Molecular recognition of a cyanobacterial DUF433 protein by a minibinder

Target, a DUF433 domain-containing protein from Cyanobacteriota: MTLEISLEPALEALLCQKATEQGQDLNKIVTELITHALQNESDRESVSISRTERGLTIQGTRITLYDVMDYLTAGYENETIRKMLSLNQAQWDAAQTYIAAHHIDIIGEYHQVLEQAEENRQYWETRNQELLTYRESIKSEHEMTAAHKKLQAWKNRLNAQ

Starting binder, 63 residues: MSEHELRERLVRMLEQLEPIVPPEVMDRIFDAVDPDNVTVDDLFEVRDIAGDYFGGPYFRFKV

Backbone model:
């Protein structure tokens, strides 16, 4: 099916000029520009904050609003946080809009997350200390060396990059 | 975050985990992350893998 549309003469001239400068077919240039624009619009409109098993999460990422709050409370600038978390502008805007609209609730949830994380850490530190003591009592030098060697090899590979 | 910074953070996370988790957890991480192409998403995937073992969504690494 062929679609016909009317363009302003000035826009038509610019498109033709662009096609000539790049040595490409006009249909190809227009198709690429429209495709890119529609994909950017779709990506922007699909970004939202949703509740997952990890809490309030930026859709399309593993990053929670509590991760963002960690940097905000530490005093980082907005653009620094966005870049450190590798969020695009639409993802960042969605997070900031949600935080602004639910500021009191987000602060409360954040503190609950911090409290739960501390309780969970204390529980597992105690349990893991008992497990680690038992494992050391039966762990051979060969077994410990093998596990450590695998991690060391991986670290060497990461550092060589 | 630069690729160098990503690798350093990943190494620090793995150093914190290795002594306190079974080798099976470390193997899951090694299977999930490509050491030749580390991303921010990989750092948070490691957090999630550790959280699954340690009992939930509130696990946090010391920075």
């Amino acid at each position: 099916m062929t679609l016909e549309i009317s363009l302003e003469p000035a826009l038509e001239a610019l498109l033709c000029q662009k096609a000539t400068e790049q040595g490409q077919d006009l249909n190809k240039i227009v198709t690429e520009l429209i495709t890119h624009a529609l994909q950017n619009e779709s990506d922007r409109e699909s970004v939202s904050i949703s509740r997952t098993e990890r809490g309030l999460t930026i859709q399309g990422t593993r990053i929670t609003l509590y991760d963002v709050m960690d940097y905000l409370t530490a005093g980082y600038e907005n653009e620094t946080i966005r870049k450190m978390l590798s969020l695009n502008q639409a993802q960042w805007d969605a997070a900031q809009t949600y935080i602004a609209a639910h500021h009191i609730d987000i602060i409360g949830e954040y503190h609950q997350v911090l409290e739960q994380a501390e309780e969970n850490r204390q529980y597992w530190e105690t349990r893991n200390q008992e497990l680690l003591t038992y494992r050391e009592s039966i762990k051979s030098e060969h077994e410990m060396t093998a596990a450590h060697k695998k991690l060391q090899a991986w670290k060497n590979r990461l550092n060589a990059q | 975050m630069s690729e160098h910074e990503l690798r350093e953070r990943l190494v620090r996370m793995l150093e914190q985990l290795e002594p306190i988790v079974p080798p099976e957890v470390m193997d899951r991480i090694f299977d999930a992350v490509d050491p030749d192409n580390v991303t921010v998403d990989d750092l948070f995937e490691v957090r999630d893998i550790a959280g699954d073992y340690f009992g939930g969504p509130y696990f946090r690494f010391k920075v």

In the starting model, the binder's first two helices and an adjoining loop met a target helix bearing L151, W154, K155, R157 and L158. Its third helix faced target R54, R62 and D67, and its tail ran along the target helix spanning V113 to W124. All structures were predicted, and every statement about binding rests on calculations from those models rather than on measurement. Each mutant was compared with the parent sequence, meaning the best design up to that point.

1. The swaps I20->L/F30->A/V33->I changed a binder loop residue that grazed target N128, an aromatic ring lying against target K150, L151 and W154, and another contact with W154. Predicted affinity held steady, and the parent sequence was kept. L20 reached target E125, while A30 and I33 both touched W154 and made backbone hydrogen bonds to it. These gains may have offset the loss of the ring.

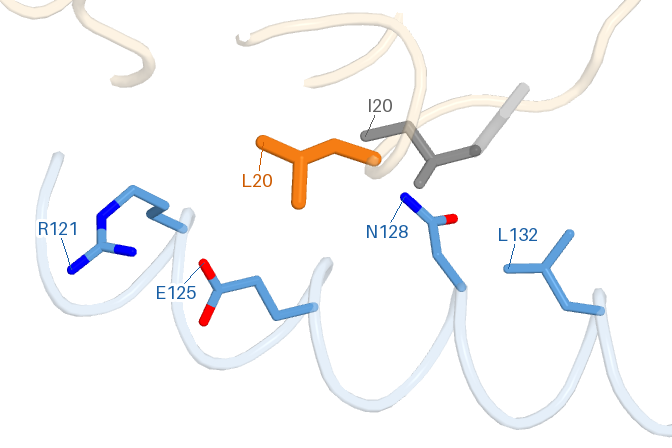
I20->L near target E125 and N128, with the old side chain gray, the new one orange and target residues blue. The close-ups each come from a single predicted structure, whose polar contacts are dashed; the text counts only contacts that most of the models share.

2. Before V33->M/P35->Q/R60->V, binder V33 and P35 rested on target W154, with P35 also reaching R157 and L158, and binder R60 paired with target D70. The mutant scored level with the parent sequence and was set aside. M33 and Q35 still covered W154, and Q35 hydrogen-bonded to the backbone of target A153. V60 could form no salt bridge, suggesting that this one was dispensable or compensated.

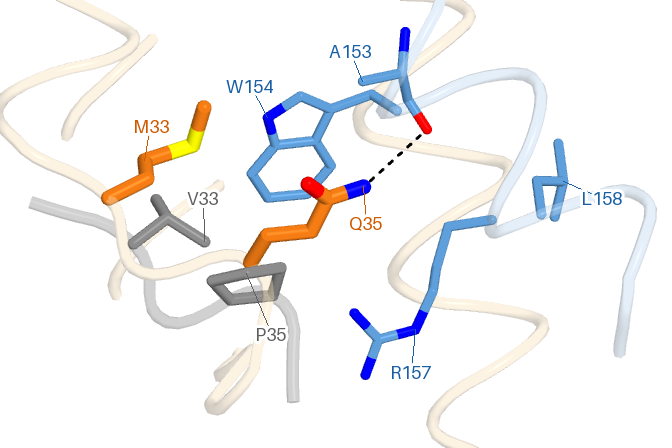
P35->Q and V33->M beside target A153, W154, R157 and L158.

3. In V40->S/P57->K, the valine had lain against target L85 and S86, and the proline had only brushed target E53 and R54. The calculation showed no preference, so neither swap was retained. S40 traded nonpolar contact for a hydrogen bond to target S86, plausibly an even exchange, and K57 lay along target Y123 and W124.

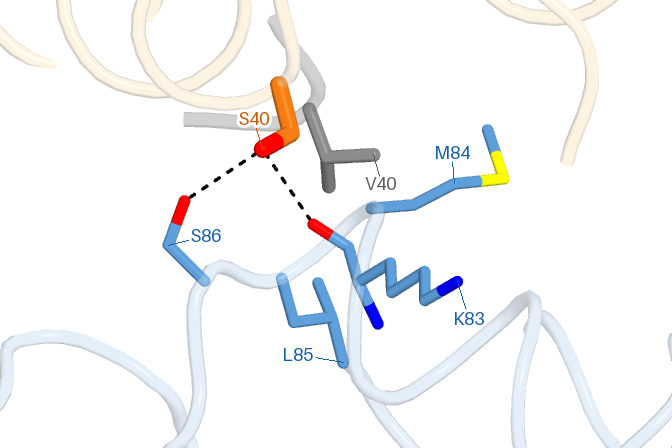
V40->S beside target M84, L85 and S86.

4. V11->F/V38->K/V40->Y enlarged binder residues that had contacted target K155 and L158, skimmed L158, and met L85 and S86, respectively. Predicted affinity was essentially unchanged, and the parent sequence stood. F11 spread onto target L151 and W154, Y40 moved to target M84, and K38 found no steady partner. Binder E15 lost its salt bridge to target K155, perhaps cancelling the wider packing.

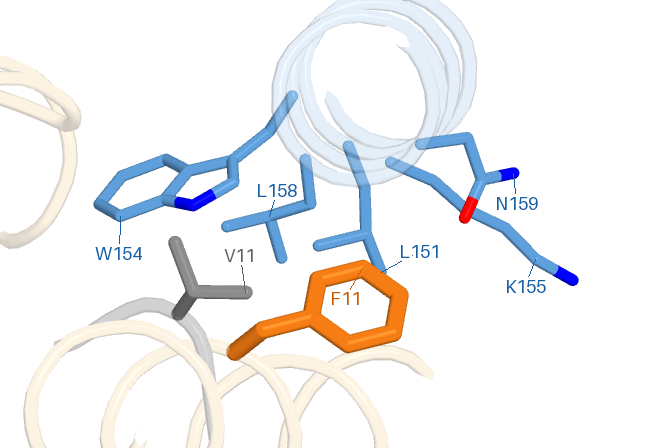
V11->F among target L151, W154, K155 and L158.

5. F30->Y/Y58->F added a hydroxyl to the binder ring facing target K150, L151 and W154 and removed one from the ring facing target V113, Q116 and A117. The mutant scored alongside the parent sequence and was not adopted. Y30 lost L151 and F58 lost A117, but both otherwise stayed on their patches, so neither hydroxyl appeared to matter much.

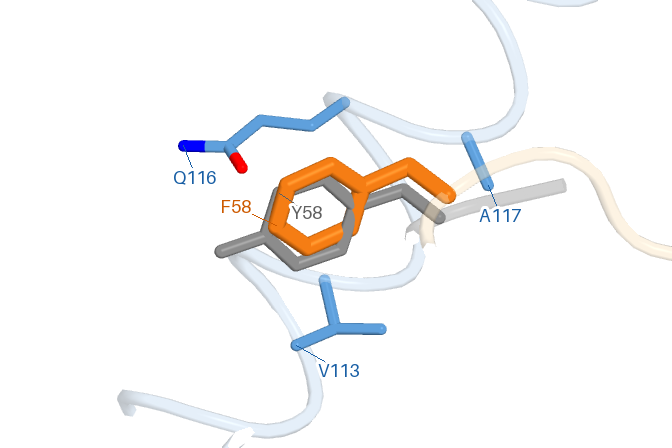
Y58->F beside target V113, Q116 and A117.

6. E15->D/P35->F shortened the binder acid paired with target K155 and replaced the loop proline on target W154, R157 and L158. Predicted affinity rose sharply, and the mutant became the parent sequence. D15 kept the salt bridge, F35 lay against W154 and R157, and binder E18 gained a hydrogen bond to target H148. A phenyl ring suits tryptophan and arginine neighbors, and a shorter acid has less freedom to lose on pairing, but these modest contact changes did not explain so large a gain.

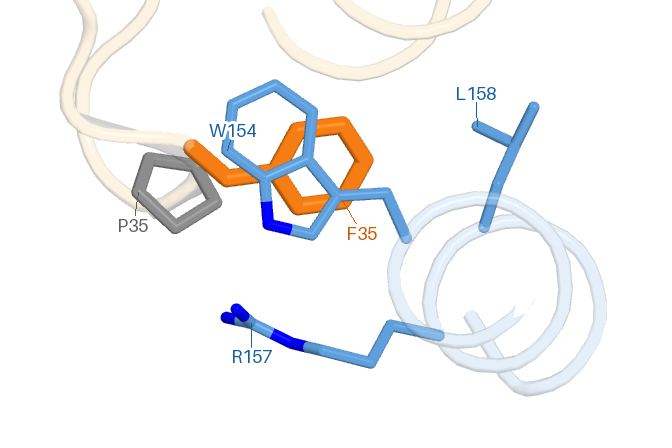
P35->F beside target W154, R157 and L158.

7. R47->E/Y58->F reversed the charge of a third-helix residue that had paired with target D67 and hydrogen-bonded to the backbone of target R62, despite lying near R54. Binder Y58 had touched target V113. The calculation strongly disfavored this mutant, and it was dropped. E47 put negative charge beside D67, binder D41 lost its salt bridge to target R62, and F58 shifted to target R121 and W124. Since Y58->F had been tolerated in mutant 5, the charge reversal was the likelier cause.

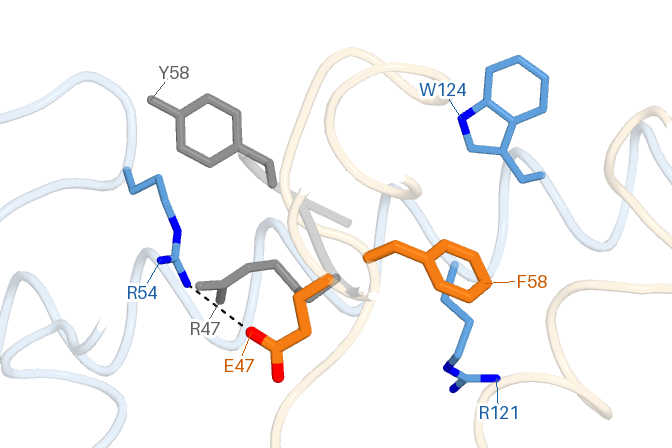
Y58->F and R47->E with target R54, R121 and W124, the earlier binder overlaid on the mutant's pose.

8. H4->R/E45->K placed positive charges where the binder had touched target L158 and R62, respectively. Predicted affinity neither rose nor fell appreciably, leaving the parent sequence in place. R4 stayed on L158 and hydrogen-bonded to its backbone, while K45 still lay against R62. E45 had formed no salt bridge in this parent's model, which may explain why reversing its charge was tolerated.

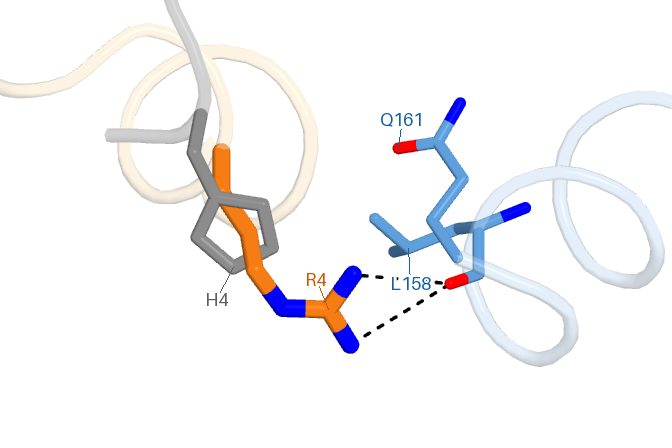
H4->R near target L158 and Q161.

9. E8->R/Y53->N/F54->L altered a binder contact with target L158, a hydrogen bond to target N128, and a ring resting on target W124. The result was a computed tie, and the swaps were discarded. R8 still met L158, whereas N53 lost the hydrogen bond and only grazed W124. L54 preserved both the packing and a backbone hydrogen bond to W124, suggesting that an aliphatic side chain could serve there.

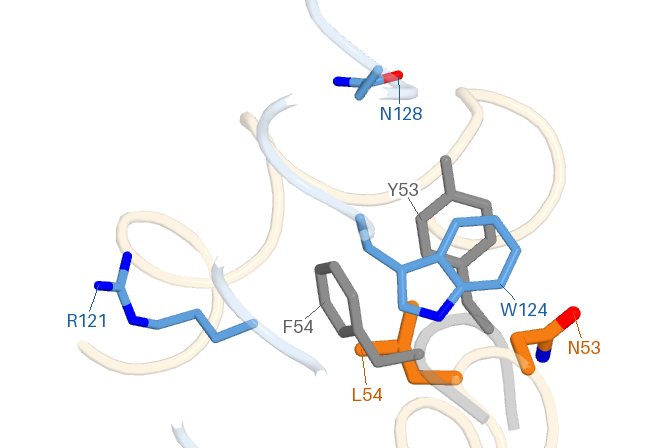
F54->L and Y53->N near target R121, W124 and N128.

10. F35->P/V40->P restored the original proline opposite target W154 and R157 and replaced the binder valine on target L85 and S86. The mutant scored about the same as the parent sequence, which was retained. P35 regained target L158, and P40 kept only a faint contact with S86. This argued against crediting F35 alone for the gain in mutant 6, though the accompanying swap left the role of D15 unproven.

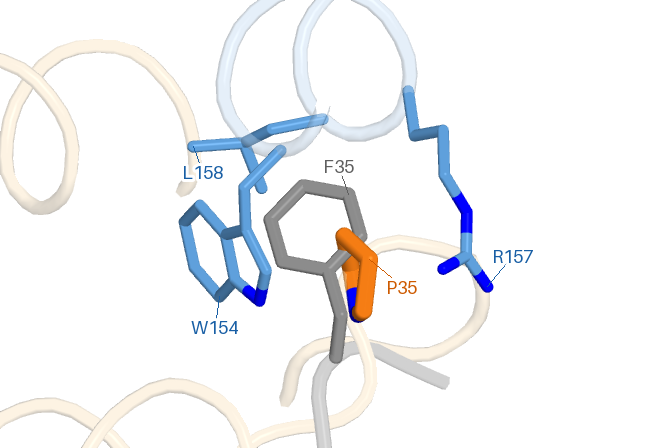
F35->P beside target W154, R157 and L158.

11. Ahead of E18->L/F54->I/P57->W, binder E18 hydrogen-bonded to target H148 and touched L151, binder F54 met target W124, and binder P57 met target R54. Predicted affinity was little altered, and nothing was carried forward. L18 exchanged the hydrogen bond for packing on target A147 and H148, and I54 stayed on W124. W57 made no lasting contact, so its bulk probably added little.

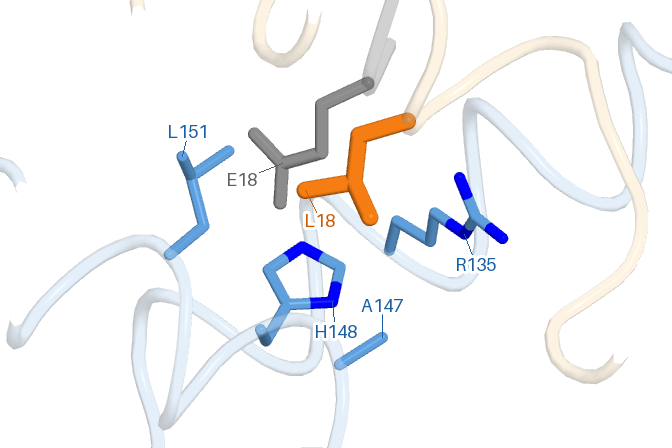
E18->L near target A147, H148 and L151.

12. V11->I/F35->E extended the binder side chain on target K155 and L158 and put an acid in place of the ring on target W154 and R157. This mutant scored below the parent sequence and was rejected. Yet I11 added contact with W154, and E35 both hydrogen-bonded to W154 and paired with R157. The cost of stripping water from a carboxylate beside the indole may have outweighed those bonds, as uncharged P, Q and F had all been tolerated there. A contribution from I11 could not be excluded.

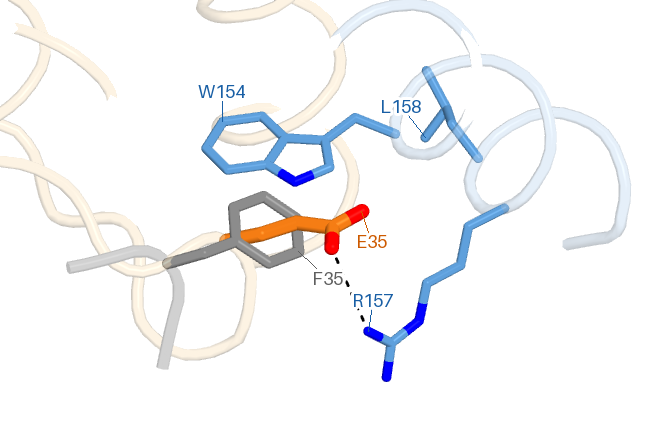
F35->E beside target W154, R157 and L158.

13. H4->R/L6->A/R7->Q lay in the binder's first helix, where H4 touched target L158, L6 had no steady target partner, and R7 hydrogen-bonded to target Q161. Predicted affinity rose, making this the new parent sequence. R4 only skimmed the target and A6 remained out of contact, but Q7 settled on target W154 and L158, and binder V11 also reached W154. A neutral residue at position 7 may have fitted better near the basic target R157, although no mutant isolated that swap.

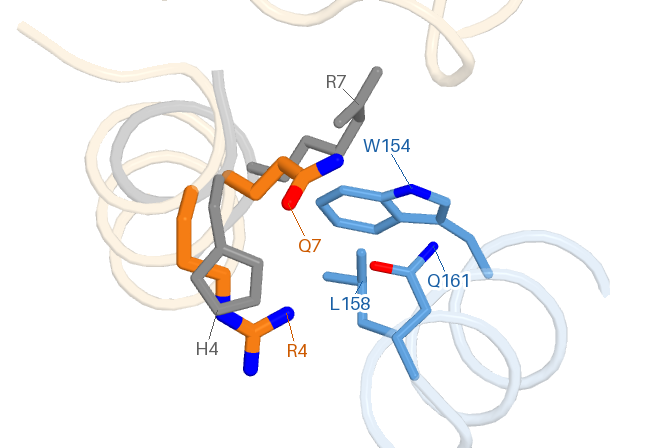
R7->Q and H4->R near target W154, L158 and Q161.

14. F44->L/Y58->P removed binder rings that had contacted target R62, I63 and L85 and target V113 and Q116, respectively. Y58 had also made a backbone hydrogen bond to target N120. The calculation favored the mutant, and both swaps were kept. L44 retained R62 and I63, while P58 turned to target R54. Binder M1 gained a backbone hydrogen bond with target K83, and binder E24 paired with target R135. Such scattered changes suggested that the binder had reseated, with neither swap clearly responsible.

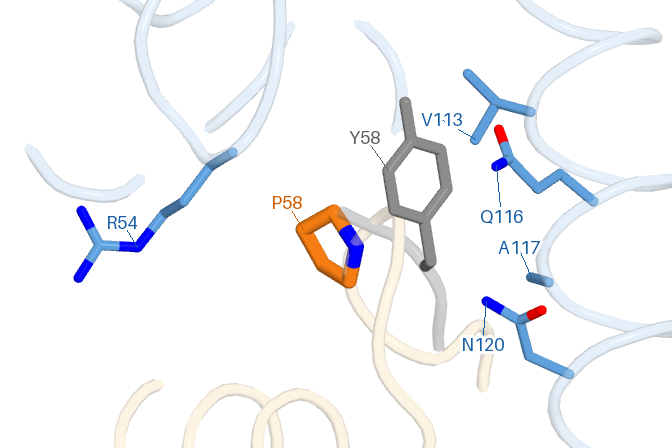
Y58->P with target R54, V113, Q116, A117 and N120.

15. V38->I/D48->N enlarged a binder loop residue at the edge of target W154 and neutralized the acid paired with target R54 and R62. Predicted affinity fell steeply, so the parent sequence was unchanged. I38 packed against W154, but N48 lost both salt bridges, and the hydrogen bonds from binder D41 and R47 to target R62 disappeared. Because position 38 had earlier accepted lysine, the missing charge was the more probable cause: an amide resembles a carboxylate in shape but cannot balance neighboring arginines.

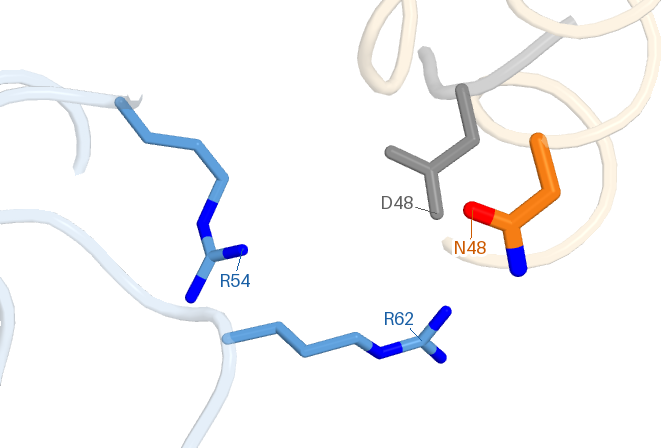
D48->N facing target R54 and R62.

16. P57->Y/P58->W/K62->P changed the binder's tail, where P57 now lay on target V113, Q116 and A117, P58 touched target R54, and K62 had no stable contact. The mutant scored above the parent sequence and replaced it. Y57 moved to target E53 and R54, W58 spread across target A117, N120, R121 and W124, and the backbone of P62 hydrogen-bonded to target Y71. The broad indole plausibly filled that helical face, and proline may have steadied the tail, but their effects could not be separated.

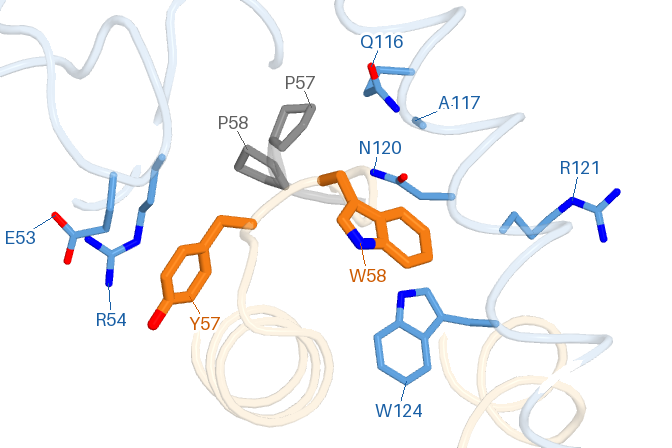
P58->W and P57->Y with target E53, R54, A117, N120, R121 and W124.

Mutant 16 was the best design overall, with a confidently modelled interface and a predicted affinity far above that of the starting binder. It carried H4->R/L6->A/R7->Q/E15->D/P35->F/F44->L/P57->Y/Y58->W/K62->P.

Final binder: MSEREAQERLVRMLDQLEPIVPPEVMDRIFDAVDFDNVTVDDLLEVRDIAGDYFGGYWFRFPV

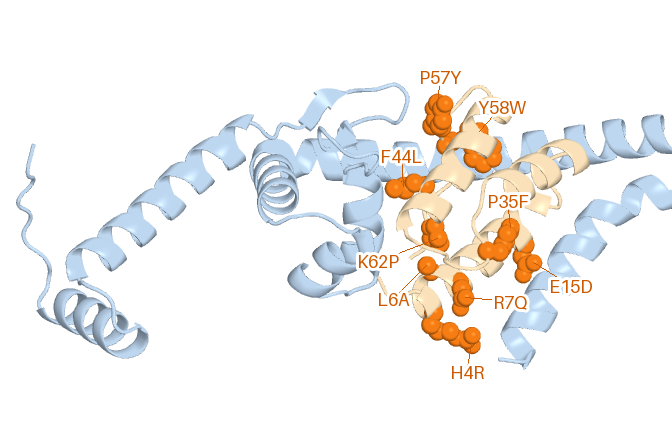
The whole final complex, with the target pale blue, the binder pale orange and side chains that differ from the start as orange spheres.

Above all, the predictions favored matched charges on the binder's third helix: an acid at position 48 for target R54 and R62, and arginine at 47 for target D67, with leucine at 44 against target R62 and I63. Around target W154 they favored uncharged side chains at binder positions 7, 10, 11 and 35, flanked by aspartate at 15 for target K155. In the tail, the preferred combination placed tyrosine at 57 against target E53 and R54, tryptophan at 58 across target A117 to W124, and proline at 62 beside target Y71. Binder positions 40 and 54 tolerated several side chains. The changes to avoid, each inferred from a paired swap, were an acid at 47, loss of the charge at 48 and, less certainly, an acid at 35.